A nanobody against a putative transcriptional regulator from Sulfolobaceae

The surface this nanobody covers on its target, a putative transcriptional regulator from Sulfolobaceae, has three parts. Helices present a mixture of charged, polar and hydrophobic side chains, strands add valines, a tyrosine and basic groups, and a loop displays an arginine, a proline and a phenylalanine in a row.

Target sequence: MESRSPGEEVKSICPIVETIKIIGTESRLIVLRYLFDGPKGFNQLLRLTGLSSKTLSSTLKFMEESGIVERKVVATRPFKVEYTLTQKGKDLESLFKQMGQWGEKWVLNRGS

Starting nanobody: EVQLVESGGGLVQAGGSLRLSCVASGIDIDWDVLAWYRQPPGNERDWVATILDDRTNYADSVKGRFTVSRDNAKNTLYLQMNSLEPEDTATYYCWDELHEIWGQGTLVTVSS

Residues are numbered sequentially along each chain, not by an antibody scheme. At the outset, the binder's CDR1 reaches the target's helical Leu60, Lys61 and Glu64 and the nearby strands. CDR2 and the framework meet the target loop from Thr76 to Phe79, while CDR3 lies against target Phe42, Asn43 and Lys80.

All structures and binding effects described here are computed, and none has been measured. Each step makes one or two replacements in the reference, the best design up to that point.

Step 1. W31T, in CDR1, leaves predicted binding about the same. Binder Trp31 spreads its ring over target Leu60, Lys61, Glu64, Arg71 and Tyr83, whereas threonine keeps only the hydrogen bond from its backbone to Arg71. The salt bridge from binder Asp30 to target Lys61 also disappears. The contacts do not explain why so much can be shed at so little cost. The starting design remains the reference.

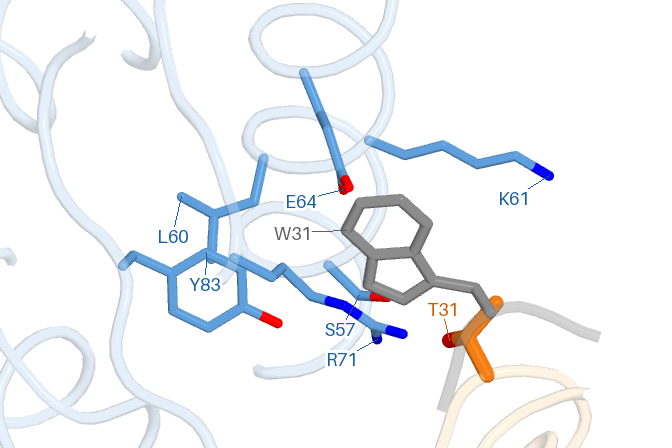
W31T, with the old side chain in gray, the new one in orange, and target residues including Leu60, Lys61, Glu64 and Arg71 in blue. In every panel, a dashed line is a polar contact in that particular model; the description keeps to bonds found in a majority of the models.

Step 2. With N57R in CDR2 and E97Q in CDR3, the nanobody is far less likely to bind, by the model. Binder Asn57 ordinarily hydrogen-bonds to the backbone of target Thr76 and rests on Phe79, while binder Glu97 lies against target Lys80. The variant cannot be placed reliably on the target. Arginine may be too long for the site by the loop, or glutamine may forfeit an attraction to the lysine, but the two effects cannot be separated. Neither replacement is kept.

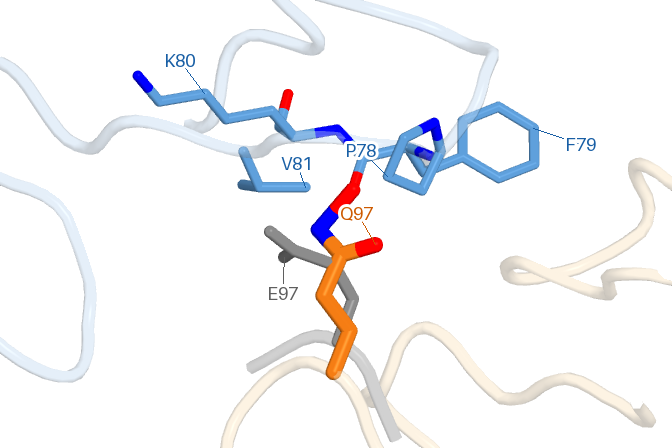
E97Q beside target Pro78, Phe79, Lys80 and Val81.

Step 3. T50M and R55W, both in CDR2, bring a large predicted loss. In the reference, binder Thr50 fits against target Pro78 and Phe79 and hydrogen-bonds to the Phe79 backbone, and binder Arg55 also leans on Phe79. No dependable complex emerges for the variant. Methionine lacks the threonine hydroxyl and tryptophan adds a broad, rigid ring, so either could disturb the fit to the loop. Both are discarded.

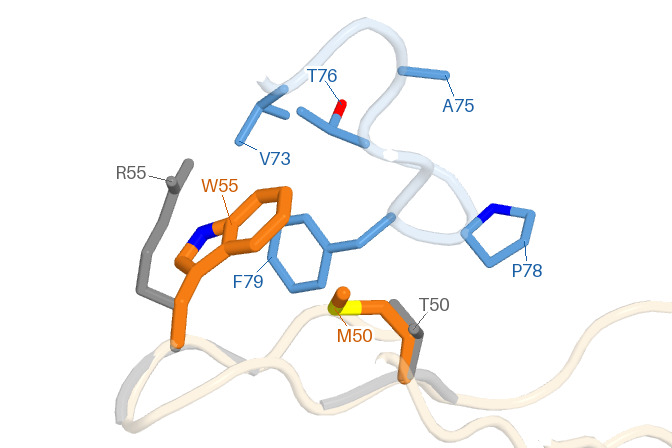
T50M and R55W overlaid on the reference pose, near target Val73, Thr76, Pro78 and Phe79.

Step 4. The variant carrying E100L, in CDR3, is predicted to bind more tightly. Binder Glu100 both touches target Asn43 and hydrogen-bonds to it, and leucine retains the contact without the bond. A plausible reading is that the bond does not repay the cost of drawing a charged group partly out of water, a cost that leucine avoids. This design becomes the reference.

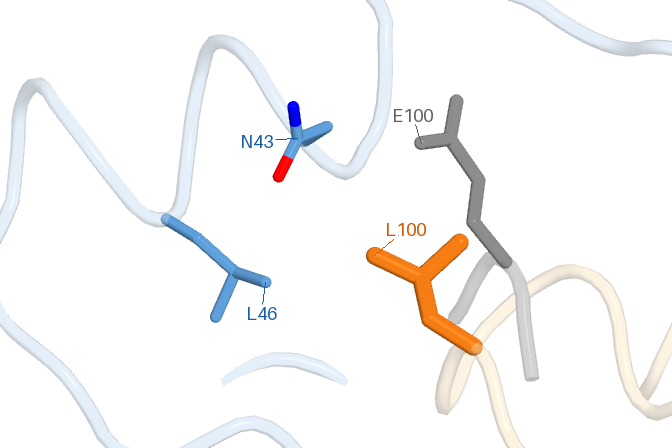
E100L with target Asn43 and Leu46.

Step 5. Combining T50I in CDR2 with L98I in CDR3 makes predicted binding much weaker. The replacements alter the side chain that bonds to the target's Phe79 backbone and the leucine that rests on target Phe42. Isoleucine cannot supply that bond, and it branches closer to the main chain than leucine does. The modelled complex is too uncertain to show new contacts, and the pair is dropped.

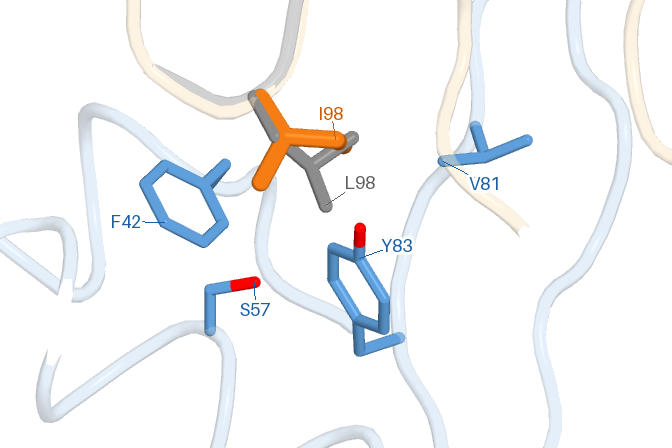
L98I overlaid on the reference pose, among target Phe42, Ser57, Val81 and Tyr83.

Step 6. T50I alone also gives a large predicted loss, so the previous result need not involve L98I. Isoleucine shares threonine's branched shape but has an ethyl group in place of the hydroxyl, and with it the binder finds no well-defined position. The inference is that the site beside target Pro78 and Phe79 needs the hydrogen bond, the smaller size, or both. Binder Thr50 stays.

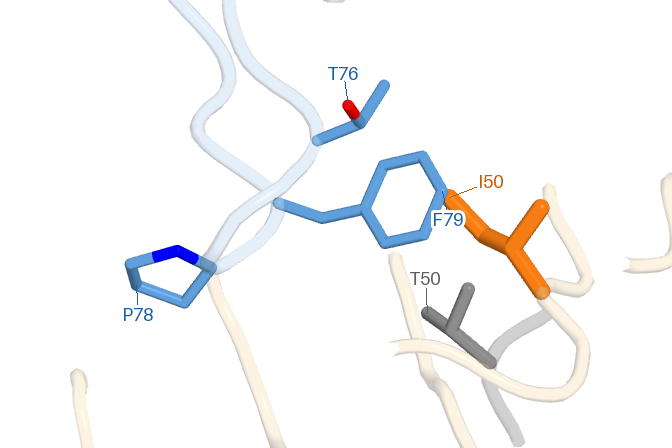
T50I beside target Thr76, Pro78 and Phe79.

Step 7. T50Q and R55P, together in CDR2, leave the design far less likely to bind, by the model. Both original residues contact target Phe79, and the variant yields no trustworthy arrangement for comparison. Glutamine can form hydrogen bonds, but its polar group may reach too far to stand in for threonine's. Proline could separately distort the CDR2 backbone. The reference is unchanged.

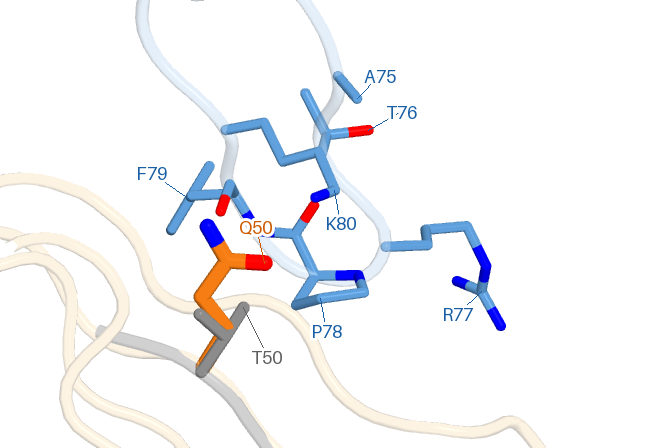
T50Q overlaid on the reference pose, along target residues Ala75 to Lys80.

Step 8. With L52Y, in CDR2, the nanobody is predicted to bind much more weakly. Binder Leu52 contacts target Phe79, and tyrosine extends this to Arg71, Val73 and Val81. Elsewhere, target Lys61 trades its salt bridge with binder Asp30 for one with Asp28, binder Trp31 loses its packing against target Glu64, and binder Glu97 regains contact with target Lys80. The larger ring may push CDR1 out of its preferred seat, although the contacts do not clearly account for so large a loss. Touching more of the target is not necessarily an advantage, and leucine is retained.

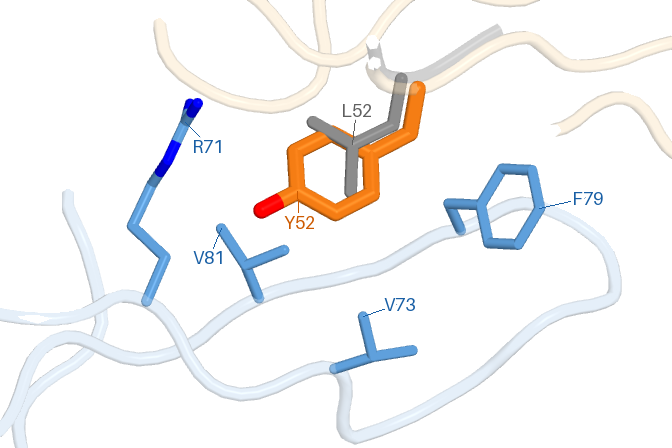
L52Y with target Arg71, Val73, Phe79 and Val81.

Step 9. T50L, in CDR2, produces a large predicted loss and is set aside. Leucine has no group to continue threonine's hydrogen bond to the target's Phe79 backbone, and the binder's placement again becomes uncertain. Since leucine and isoleucine fare alike, the position of the branch probably matters less than the added bulk or the missing hydroxyl.

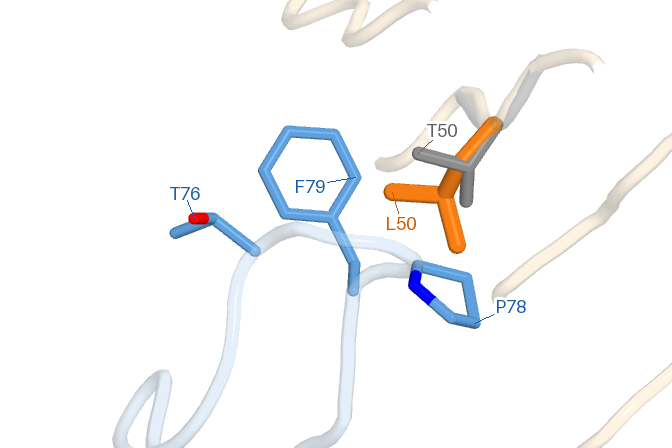
T50L overlaid on the reference pose, by target Thr76, Pro78 and Phe79.

Step 10. R55L in CDR2 and L98N in CDR3 together give a predicted gain. Binder Leu55 lies on target Phe79 as the arginine did, perhaps suiting the ring without bringing a positive charge to an already basic region. Binder Asn98 only grazes target Phe42, Ser53, Ser57 and Tyr83, where leucine sat firmly on Phe42, and binder Leu100 now reaches target Leu46. Neither replacement can be credited alone, and both enter the reference.

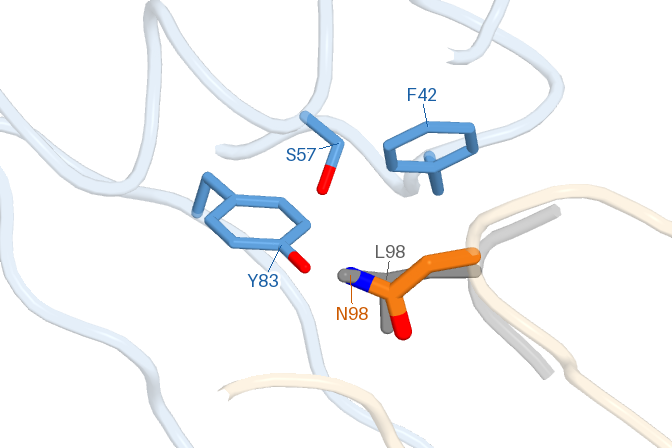
L98N near target Phe42, Ser57 and Tyr83.

Step 11. The CDR2 pair T50I and D53E is predicted to weaken binding greatly. Binder Asp53 normally forms a salt bridge with target Arg71, and glutamate offers the same charge on a longer arm, but no reliable structure shows whether the bridge survives. Replacing Thr50 at the target loop was enough for such a loss in step 6, so little can be learned about D53E. Neither is carried forward.

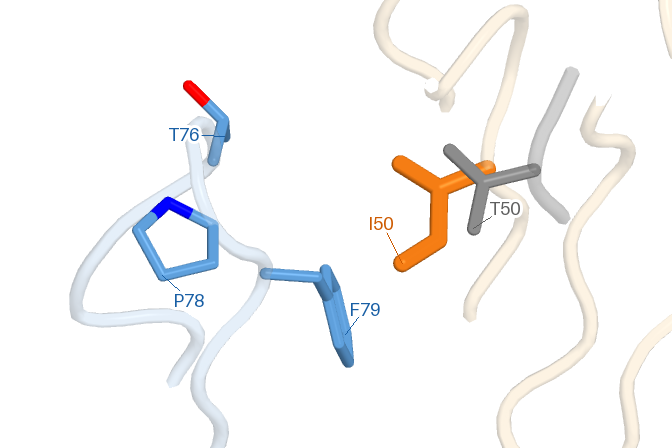
T50I and the target loop residues Thr76, Pro78 and Phe79.

Step 12. W31Y in CDR1 with N98Y in CDR3 makes no appreciable difference to predicted binding. Binder Tyr31 keeps most of the tryptophan's contacts and adds hydrogen bonds to target Tyr83 and the Leu60 backbone. Binder Tyr98 turns asparagine's glancing contacts into packing against target Phe42 and Val81, with hydrogen bonds to Arg71 and Tyr83. Binder Asp32 gains a bond to target Ser57, while binder Leu100 leaves target Leu46. The new bonds may merely replace those that the same groups would make with water. The reference stands.

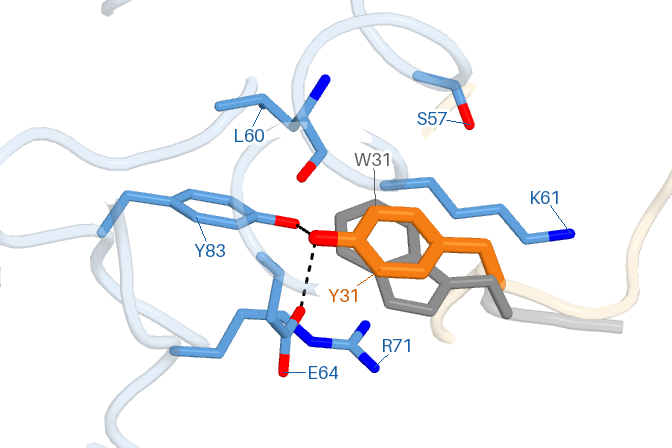
W31Y among target Leu60, Lys61, Glu64, Arg71 and Tyr83.

Step 13. V33P in CDR1 and Y58F in CDR2 make the nanobody more likely to bind, by the model. Proline takes over valine's contacts with target Phe79 and Val81. Binder Phe58 only brushes target Arg77, to which the Tyr58 backbone was hydrogen-bonded. Further off, binder Ala35 meets target Pro78, binder Leu52 reaches target Val81, and the backbones of binder Asn98 and target Asn43 form a hydrogen bond, though binder Leu100 loses target Leu46. These scattered changes suggest a small reseating, possibly because proline stiffens CDR1, but neither replacement is tested alone. Both join the reference.

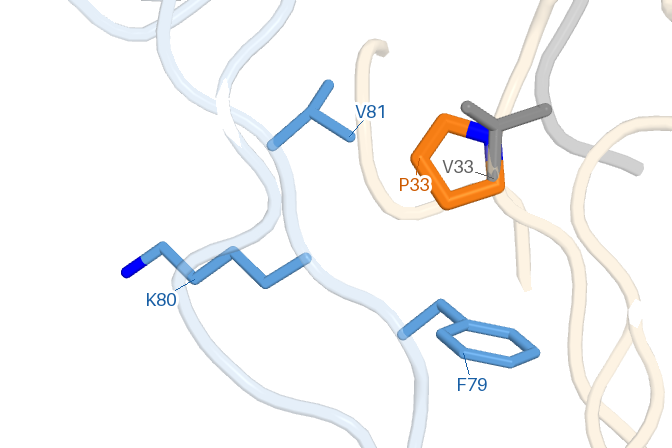
V33P against target Phe79, Lys80 and Val81.

Step 14. After W31T in CDR1 and L100Q in CDR3, predicted binding is essentially level with the reference. Threonine reduces the tryptophan's broad footprint to a light touch on target Arg71, while glutamine lies against target Asn43 as leucine does. Binder Asp30 loses its salt bridge to target Lys61, and binder Asn98 its hydrogen bond to target Tyr83. A new contact between binder Leu52 and target Arg71 may compensate in part. As in step 1, the large ring appears dispensable, but the pair is not adopted.

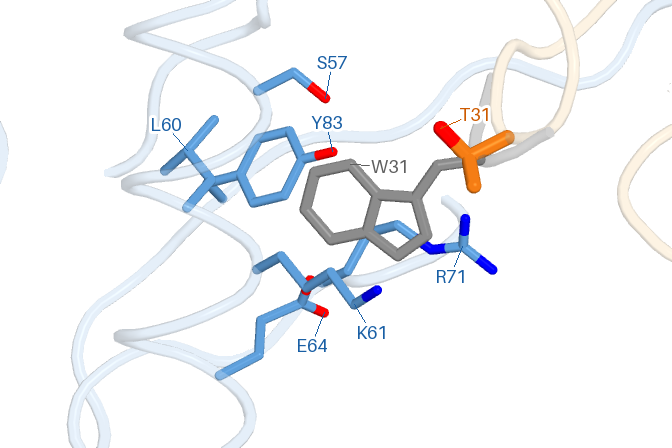
W31T with target Ser57, Leu60, Lys61, Glu64, Arg71 and Tyr83.

Step 15. D30G and P33K, both in CDR1, cause a large predicted loss. Binder Asp30 pairs with target Lys61 in the reference, and binder Pro33 sits on target Phe79 and Val81. The variant has no convincing bound arrangement. Lysine would bring a long, charged side chain to a hydrophobic patch next to target Lys80, while glycine removes a charge and may loosen CDR1. Either could contribute, and both are rejected.

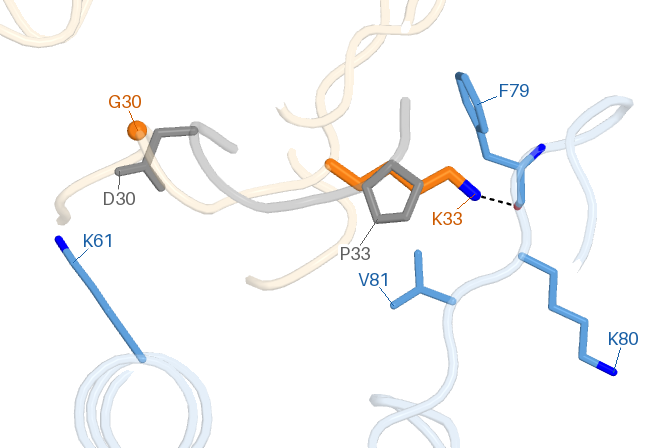
D30G and P33K with target Lys61, Phe79, Lys80 and Val81.

Step 16. With D30S and W31T in CDR1, the design is about as likely to bind as the reference, by the model. Serine gives up the salt bridge to target Lys61 and finds no lasting partner, and threonine only skims target Ser57 and Arg71 in place of the tryptophan's extensive contacts. Binder Leu52 again gains target Arg71, and binder Asn98 loses its bond to target Tyr83. This tolerance suggests that the loss in step 15 comes from the lysine or from glycine's flexibility, more than from the missing salt bridge. The reference is kept.

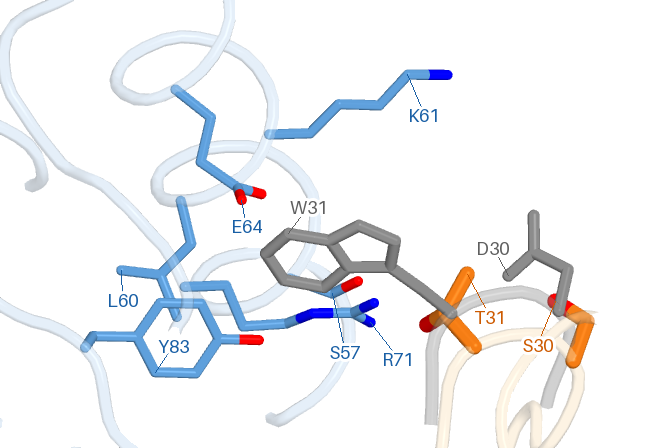
D30S and W31T near target Ser57, Lys61, Glu64 and Arg71.

Step 17. The variant with L55F in CDR2 and N98R in CDR3 is predicted to bind far more weakly. Binder Leu55 rests on target Phe79 in the reference, while binder Asn98 lies against target Phe42 and hydrogen-bonds to Tyr83 and the Asn43 backbone. The new side chains cannot be located with confidence. Phenylalanine may crowd the target loop, or arginine's charge may be unwelcome near target Arg71. Bulk alone at binder position 98 is a less likely cause, since tyrosine is accommodated in step 12. The pair is not retained.

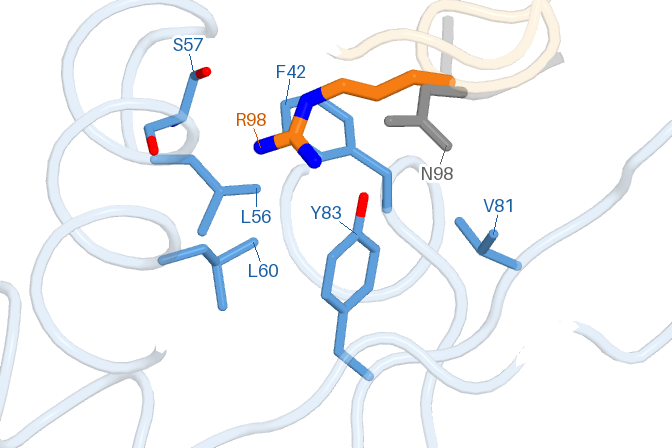
N98R overlaid on the reference pose, among target Phe42, Ser57, Leu60, Val81 and Tyr83.

The best design overall is the reference established in step 13, which carries V33P, R55L, Y58F, L98N and E100L. It is predicted to bind far more tightly than the starting nanobody, and its interface is modelled with confidence.

Final nanobody: EVQLVESGGGLVQAGGSLRLSCVASGIDIDWDPLAWYRQPPGNERDWVATILDDLTNFADSVKGRFTVSRDNAKNTLYLQMNSLEPEDTATYYCWDENHLIWGQGTLVTVSS

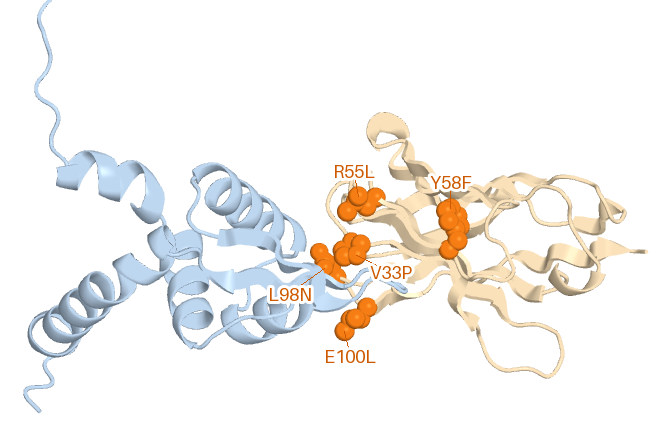
The whole final complex, with the target in pale blue, the binder in pale orange and the side chains that differ from the start as orange spheres.

The predictions favor, above all, a close fit around target Pro78, Phe79 and Val81. At binder position 50 they favor threonine, which is small and can hydrogen-bond to the loop's backbone. Around it they favor compact nonpolar side chains: Leu52, along with Pro33 and Leu55, each of which arrives as half of a pair. Binder Trp47, Asn57 and Asp60 also hold the target loop, and binder Asp53 pairs with target Arg71, though their individual contributions are untested.

Against the target's helices, the predictions allow more freedom. Binder position 100 does better with leucine than with glutamate, and uncharged glutamine appears tolerable. Position 98 accommodates asparagine or tyrosine in the combinations tried, and the contacts of binder Asp30 and Trp31 can be surrendered with little predicted effect. The clearest things to avoid are larger hydrophobic residues at position 50 and tyrosine at 52. Long, positively charged side chains at binder positions 33, 57 and 98 are also suspect, although each is seen only alongside another replacement.